The target is a bacterial DUF1330 domain-containing protein: MPAYWMARARINDPVEYKKYTDLVPDIIADHGGKVLARGGDYEIMEGPDHFHRFVVIEFPTLEAGVNCFKSDEYQKAAAHRRANGAGEVQTVVVESGDATV

The starting binder is a nanobody (VHH): QVQLVESGGGLVQAGGSLRLSCAASGFTFSDYDMAWFRRAPGKEREFVAAINWRGSRTYYADSVKGRFTISRDHAKNTVSLQMNSLRPEDTAVYYCAAIPREFGISYYELQYMYWGQGTRVTVSA

Backbone model:
């Protein structure tokens, strides 16, 4: 079943964050990820106005998305966005479908 | 060395028009989205307008919609801001800014990587 990597971010240091974003597209693609939303306009419908970048990526399975995030190449790239608080990021990988039925 | 150099600022009467220009050098122009911000006396810098790398999407602050038009020229590596129906509250230093296209357009100034020195616009009553 497909799964969705959903992330929201605040960029505090664009120079360091770009080092991360320069690496990530190839890593995502190598794990079968397909970008559904990135860099588009957005509306914050409720909650604090704190995050300013939103990303949605479809993976072929939950395991593929989780393995991508845990991979050495992804974690090395993510070090750039973690360094000195360059980015504040919340990431979840969620399986598709309605499990409540 | 990256440079953004604004020009076209000046003194104009309310209801008048000005055209600002920003010359970009030292980076691949098509890799960046471009924006204008402004800082009025005693205020924080605020978003005015932005244009994506292709020139296919434009964004405006509510306060300038219908009066200002942003455009870009890939042959000249310039971004421009046509300002019509100017008001005294448009008085500010106007800054050109560049953001990597992979970040997307942002209303938040800290996401912009490169900045010009600014050009002053004064709108008299």
């Amino acid at each position: 079943m497909p799964a969705y990597w959903m992330a929201r971010a605040r960029i505090n240091d664009p120079v360091e964050y770009k080092k991360y974003t320069d690496l990530v597209p190839d890593i995502i693609a190598d794990h079968g990820g397909k970008v559904l939303a990135r860099g588009g306009d957005y509306e914050i419908m409720e909650g604090p106005d704190h995050f300013h970048r939103f990303v949605v990526i479809e993976f072929p399975t939950l395991e593929a998305g989780v393995n991508c995030f845990k991979s050495d190449e992804y974690q090395k790239a993510a070090a750039h966005r973690r360094a000195n608080g360059a980015g504040e990021v919340q990431t979840v990988v969620v399986e598709s479908g309605d499990a409540t039925v | 060395q990256v440079q953004l150099v604004e020009s076209g600022g000046g003194l104009v009467q309310a209801g008048g028009s000005l055209r600002l220009s920003c010359a970009a050098s030292g980076f691949t122009f098509s890799d960046y989205d471009m924006a204008w911000f402004r800082r009025a006396p005693g205020k924080e810098r605020e978003f005015v307008a932005a244009i994506n790398w292709r020139g296919s999407r434009t964004y405006y602050a509510d306060s300038v919609k219908g009066r200002f038009t942003i455009s870009r020229d890939h042959a000249k590596n310039t971004v421009s801001l046509q300002m019509n129906s100017l008001r005294p509250e448009d008085t500010a230093v106007y800054y050109c800014a560049a953001i990597p296209r992979e970040f997307g357009i942002s209303y938040y100034e800290l996401q912009y990587m490169y900045w010009g020195q600014g050009t002053r616009v004064t709108v008299s009553a």

Residues are numbered sequentially along each chain, without an antibody scheme. The site on the target includes a helical stretch from Pro14 to Asp22, the neighboring Arg10 to Asn12, a loop from Gly39 to Glu43, and Asp49, His52 and Arg53. The binder meets it mostly through CDR3. Every structure and change in binding described here is computed, and none is measured.

Each step makes one or more swaps in the best design so far, called the baseline.

## Step 1: Y32D/E102Y

Binder Tyr32, in CDR1, grazes target Lys18. Glu102, in CDR3, forms a salt bridge with that lysine and a backbone hydrogen bond to target Arg53, while lying near the like-charged Asp22. In silico, Y32D/E102Y should lower affinity sharply.

No reliable pose emerges. Losing the salt bridge is a plausible cause, but the two swaps cannot be separated.

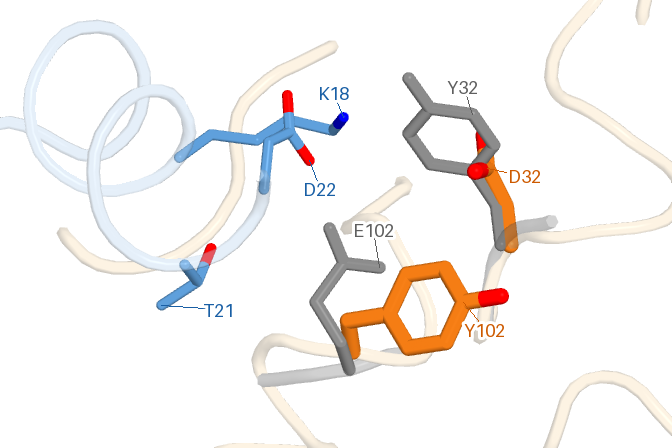
Y32D/E102Y laid onto the baseline pose, with old side chains in gray, new ones in orange, and target Lys18, Thr21 and Asp22 in blue. Each close-up shows one of several predicted models, with close polar atoms joined by dashes; the description keeps to bonds found in a majority of the models.

## Step 2: Y107R/Y108L/M113W

In CDR3, Tyr107 hydrogen-bonds to target Asp41, and Tyr108 hydrogen-bonds to target Arg10 while resting on it and His52. Met113 covers target Pro14, Val15 and Lys18. The triple substitution greatly reduces predicted affinity.

The binder cannot be placed with confidence. Three contact residues change at once, so none can be singled out.

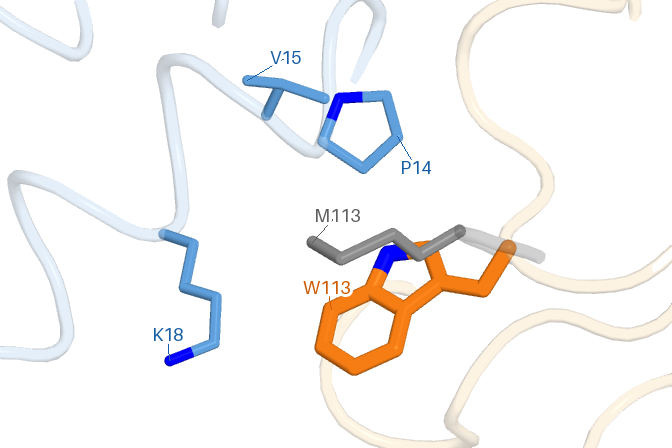
M113W beside target Pro14, Val15 and Lys18.

## Step 3: M113V

Now Met113 changes alone, where it lies against target Pro14, Val15 and Lys18. Once M113V is introduced, the nanobody is predicted to become a much weaker binder.

Its pose is uncertain. Valine is short and branches near the backbone, so it probably cannot reach the helix as methionine does.

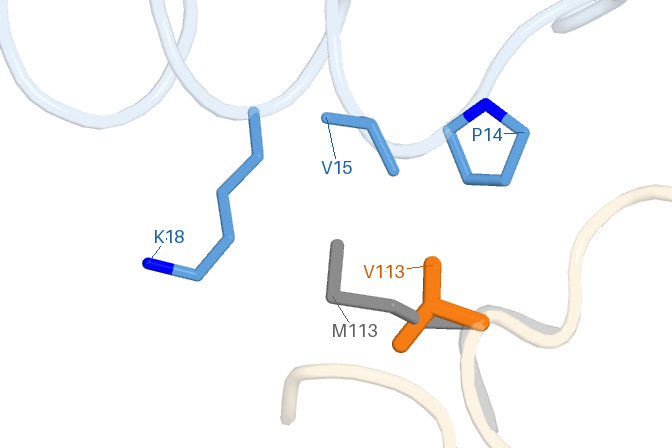
M113V laid onto the baseline pose, with target Pro14, Val15 and Lys18.

## Step 4: P100Q

Let's talk about P100Q, which replaces a CDR3 proline resting on target Lys18. It is expected to hurt binding badly.

No dependable complex results. Glutamine may give up proline's compact packing without offering the lysine much in return.

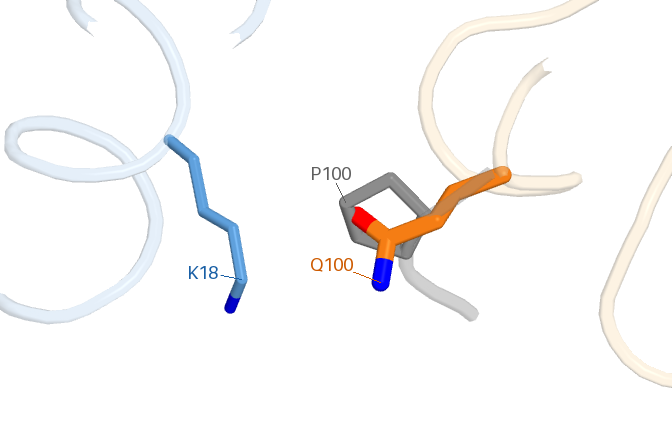
P100Q next to target Lys18.

## Step 5: Y107R/L110K

Binder Tyr107 hydrogen-bonds to target Asp41, while Leu110, also in CDR3, brushes target Ile11 and Pro14. What is modeled here is Y107R/L110K, and it appears to enhance binding. Both swaps enter the baseline.

Arg107 only skims target Asp41, and Lys110 lightly touches target Ile11, Asn12 and Pro14. These contacts explain little, though added positive charge may suit a site with several acidic residues. Evidently Y107R, also present in step 2, can be accommodated.

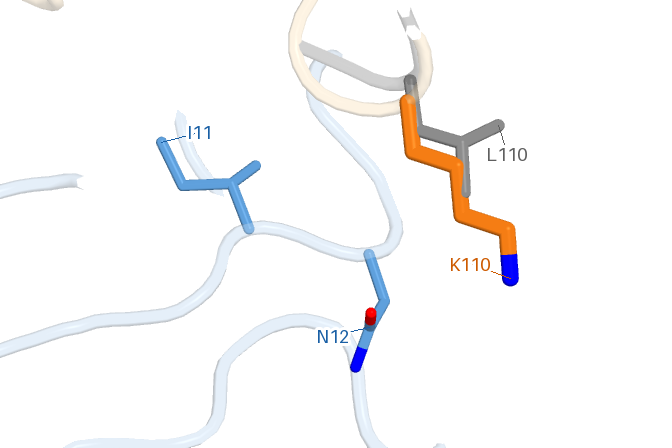
L110K with target Ile11 and Asn12.

## Step 6: Q111F

Gln111, in CDR3, sits against target Ile11. With Q111F, predicted binding comes out far weaker than for the baseline.

There is no trustworthy pose to inspect. A rigid ring may be too bulky here, and it lacks glutamine's ability to hydrogen-bond.

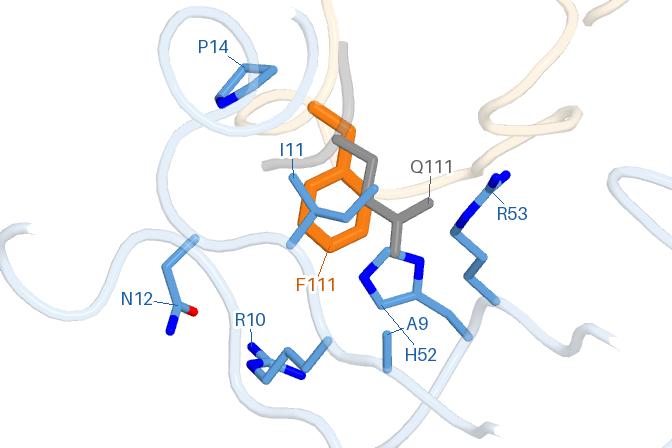
Q111F among target Ala9, Arg10, Ile11, Asn12, Pro14, His52 and Arg53.

## Step 7: Q111Y/M113W

Aromatic rings replace binder Gln111, on target Ile11, and binder Met113, on target Pro14, Val15 and Lys18. In silico, the pair should lower affinity a great deal.

The complex is again unresolved. Crowding would fit steps 2 and 6, although tryptophan is never tested alone at 113.

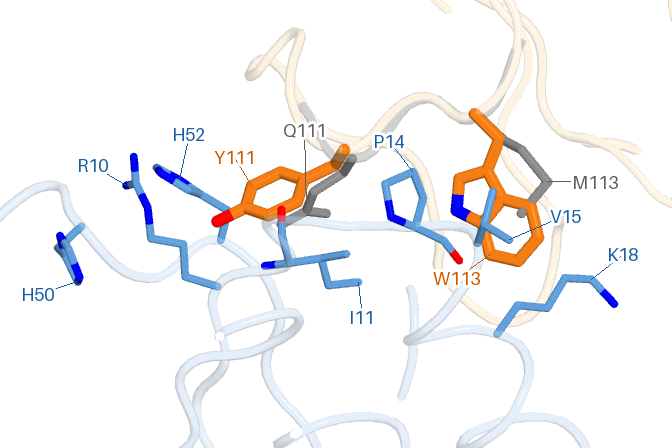
Q111Y/M113W laid onto the baseline pose, with target Arg10, Ile11, Pro14, Val15, Lys18, His50 and His52.

## Step 8: S56N

Ser56, in CDR2, has no consistent contact with the target. The S56N substitution is essentially neutral for predicted affinity, and the baseline keeps serine.

Asn56 finds no partner either, which is presumably why the exchange matters so little.

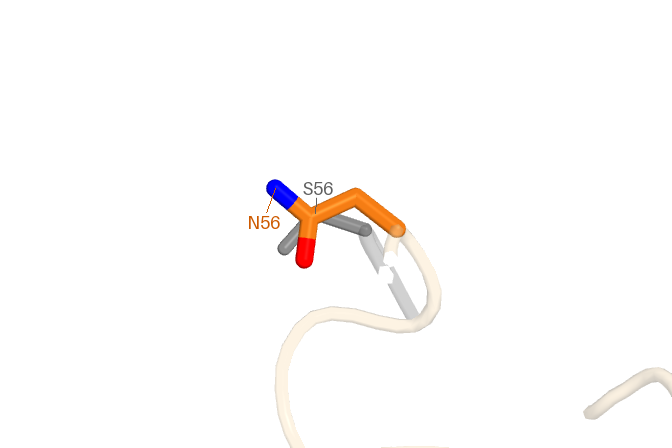
S56N, with no target residue near enough to draw.

## Step 9: R57S/E102K/F103Y

Arg57, in CDR2, grazes target Gly40, and binder Glu102 pairs with target Lys18. Phe103, in CDR3, nestles among target Ile11, Pro14, Tyr17, Lys18 and Thr21, with a backbone hydrogen bond to Arg53. Once all three swaps are introduced, the design becomes a far weaker binder in the model.

No convincing pose is found. Lys102 would put a positive charge beside target Lys18, and Tyr103 would push a hydroxyl into a largely nonpolar patch. Either could be responsible.

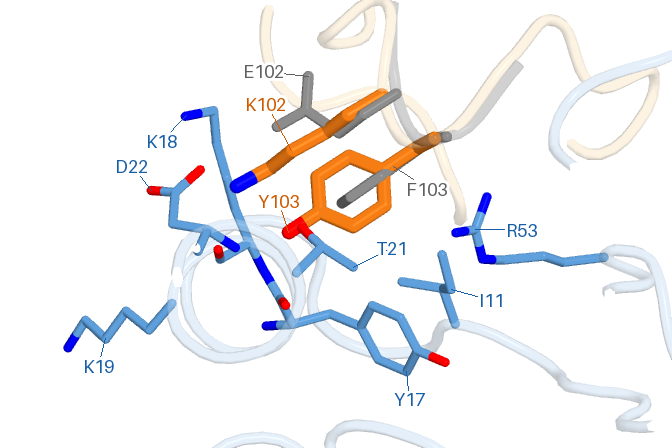
E102K/F103Y laid onto the baseline pose, with target Ile11, Tyr17, Lys18, Lys19, Thr21, Asp22 and Arg53.

## Step 10: P100E/F103L/K110W

Binder Pro100 leans on target Lys18, binder Phe103 fills the patch between target Ile11 and the helix, and binder Lys110 skims target Ile11, Asn12 and Pro14. Consider P100E/F103L/K110W: it is predicted to hurt binding severely.

The new contacts cannot be read reliably. Leucine may underfill the space that phenylalanine occupies, but the other swaps could contribute.

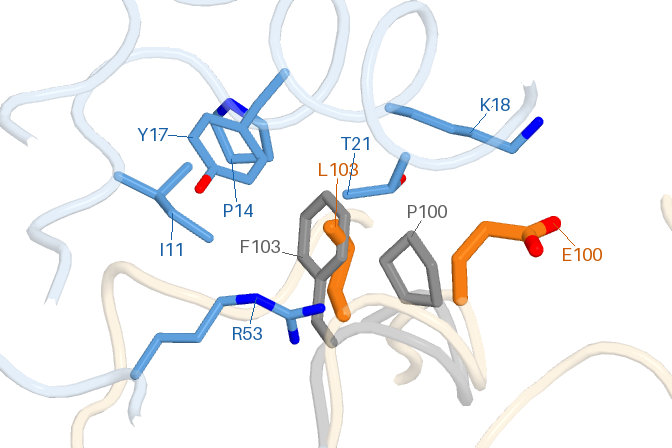
P100E/F103L with target Ile11, Pro14, Tyr17, Lys18, Thr21 and Arg53.

## Step 11: D33N

Asp33, in CDR1, makes no lasting contact with the target. The swap modeled in this case is D33N, and it appears to enhance binding, so it joins the baseline.

Asn33 also has no steady partner, and the changes lie elsewhere. Binder Arg57 gains a salt bridge and Tyr59 a hydrogen bond, both with target Asp41. Binder Tyr108 gains a hydrogen bond to target Asn12, while Phe103 loses its backbone bond to target Arg53. Removing a negative charge may let CDR2 settle better against the acidic loop.

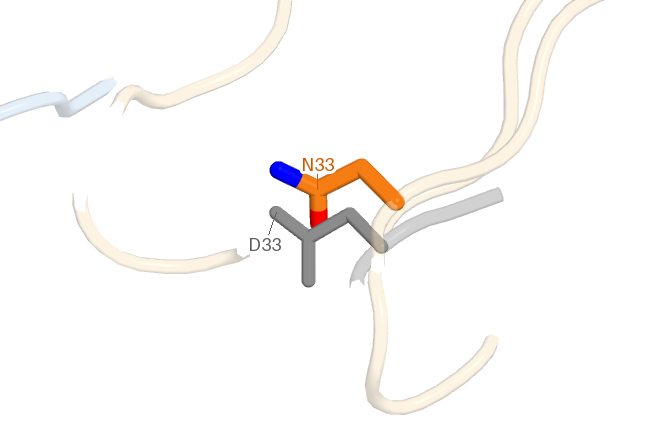
D33N, with no target residue within drawing range.

## Step 12: E102R

Binder Glu102 still bridges to target Lys18, lies near Asp22 and makes a backbone hydrogen bond to Arg53. With E102R, computed binding comes out much weaker than for the baseline.

The binder has no well-defined placement. This swap isolates position 102 and, together with the tyrosine and lysine variants, suggests that pairing with Lys18 outweighs any repulsion from Asp22.

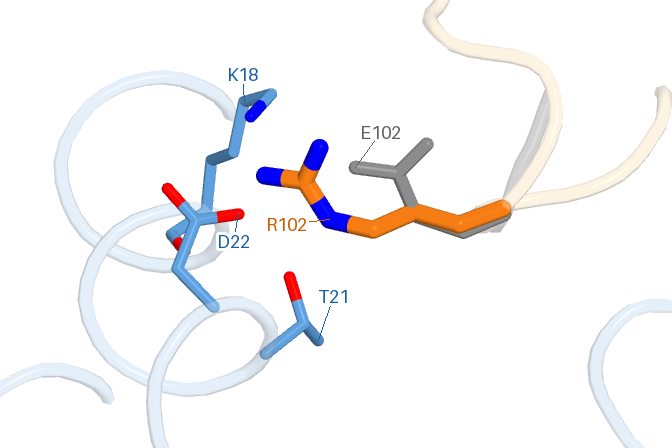
E102R laid onto the baseline pose, with target Lys18, Thr21 and Asp22.

## Step 13: P100D/K110L/M113L

Binder Pro100 and Met113 both contact target Lys18, the methionine also covering Pro14 and Val15. Binder Lys110 brushes target Ile11, Asn12 and Pro14. In silico, these swaps should lower affinity, so the baseline stands.

Asp100 forms a salt bridge with target Lys18, Leu110 rests on target Asn12, and Leu113 keeps only target Pro14. At target Asp41, binder Asn52 gains a hydrogen bond and packing, but Arg57 trades its salt bridge for packing and Tyr59 loses its hold. Those losses, or the missing charge at 110, may outweigh the new ion pair.

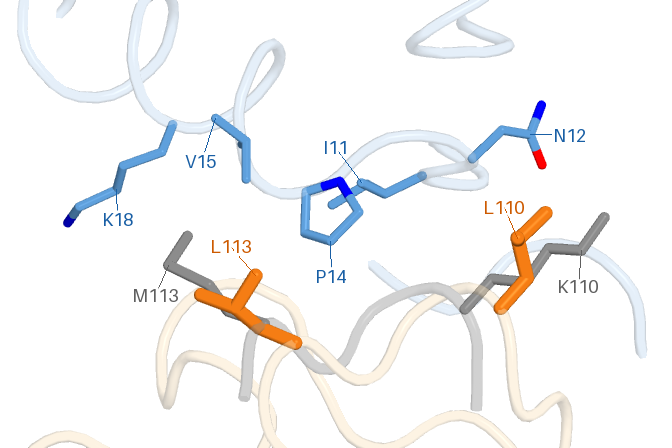
K110L/M113L with target Ile11, Asn12, Pro14, Val15 and Lys18.

## Step 14: P100D/Q111T/M113L

The same swaps return at binder Pro100 and Met113, on the target helix. This time Lys110 stays, and Gln111, against target Ile11, becomes threonine. This substitution enhances predicted affinity, and all three swaps are carried forward.

Asp100 again pairs with target Lys18, and Leu113 meets target Pro14. Thr111 hydrogen-bonds to the backbone of target Ile11 and fits against Ile11 and His52. Binder Asn52 and Arg57 gain contacts with target Asp41 as Tyr59 gives them up, and Tyr108 loses its hydrogen bond to target Arg10.

Only positions 110 and 111 differ from step 13, so the reversal likely reflects threonine's fit, the retained lysine, or both.

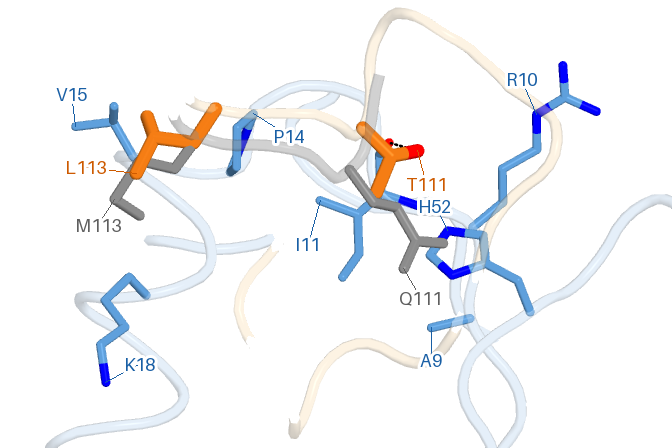
Q111T/M113L with target Ala9, Arg10, Ile11, Pro14, Val15, Lys18 and His52.

## Step 15: G104K

Gly104, in CDR3, shares a backbone-to-backbone hydrogen bond with target Gly39. Once G104K is introduced, the nanobody is expected to become a far weaker binder.

No credible pose remains. Such a close approach probably leaves no room for a long side chain, or needs a backbone shape that favors glycine.

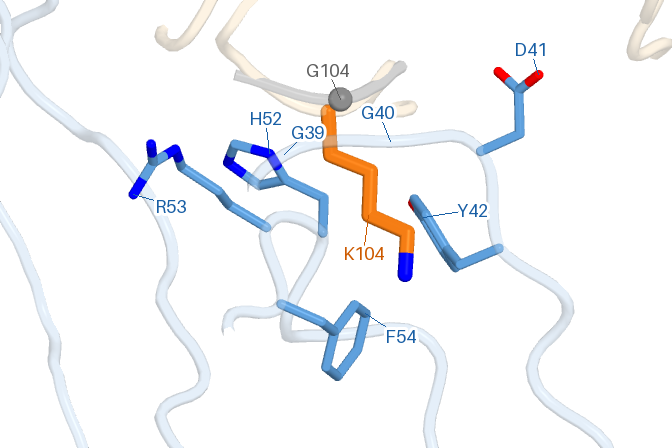
G104K laid onto the baseline pose, with target Gly39, Gly40, Asp41, Tyr42, His52, Arg53 and Phe54.

## Step 16: Y59A

Let's talk about Y59A, which trims a CDR2 tyrosine now only grazing target Asp41, Tyr42 and Glu43. It hurts predicted binding and is not kept.

Ala59 makes faint contact with target Asp49. Binder Ser56 and Arg57 gain hydrogen bonds to the target loop, but Asn52 loses its packing on target Asp41, and Glu102 its hydrogen bond to target Thr21. The ring may help orient the binder despite its light contacts.

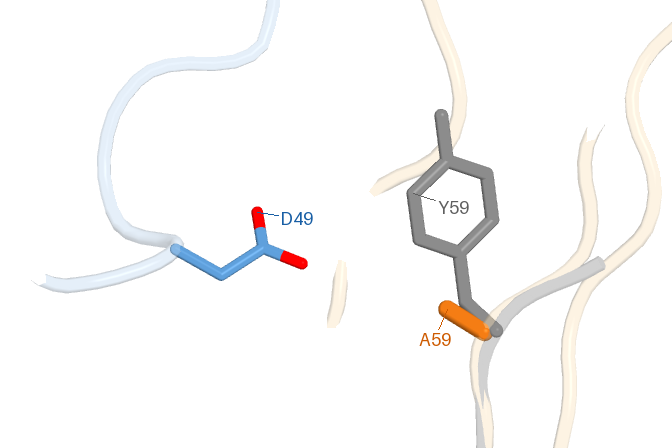
Y59A near target Asp49, with the old binder laid onto the new pose.

## The final design

The best design comes from step 14. It carries D33N/P100D/Y107R/L110K/Q111T/M113L, has a confidently modeled interface, and is predicted to bind far better than the start.

Its sequence is: QVQLVESGGGLVQAGGSLRLSCAASGFTFSDYNMAWFRRAPGKEREFVAAINWRGSRTYYADSVKGRFTISRDHAKNTVSLQMNSLRPEDTAVYYCAAIDREFGISRYEKTYLYWGQGTRVTVSA

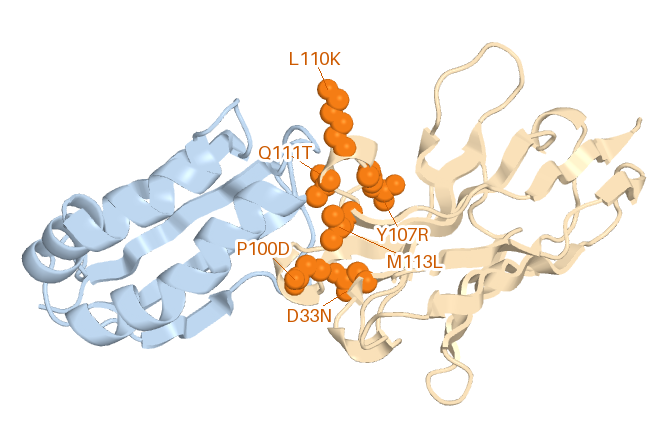
The final complex, with the target pale blue, the binder pale orange, and side chains that differ from the start as orange spheres.

## What this target wants

The predictions favor an interface carried by CDR3. Binder Phe103 supplies a nonpolar ring between target Ile11 and the helix. The acidic Asp100 and Glu102 pair with target Lys18, with Glu102 also reaching target Arg53 and Thr21. Gly104 and Ile105 make backbone hydrogen bonds to the target loop, a small polar threonine suits 111, and methionine or leucine at 113 covers target Pro14.

Around this core, the models favor a neutral Asn33 and the basic pair Arg107 and Lys110, which end up on target Asp49 and Asn12 respectively. Binder Tyr108 lies on target Arg10, while Asn52 and Arg57 hold target Asp41, with Tyr59 worth keeping nearby.

The predictions argue against positive charge at 102, a long side chain at 104, aromatic rings at 111, glutamine at 100 and valine at 113. Replacing Phe103 or Tyr108 also looks risky, though each is tested only alongside other swaps.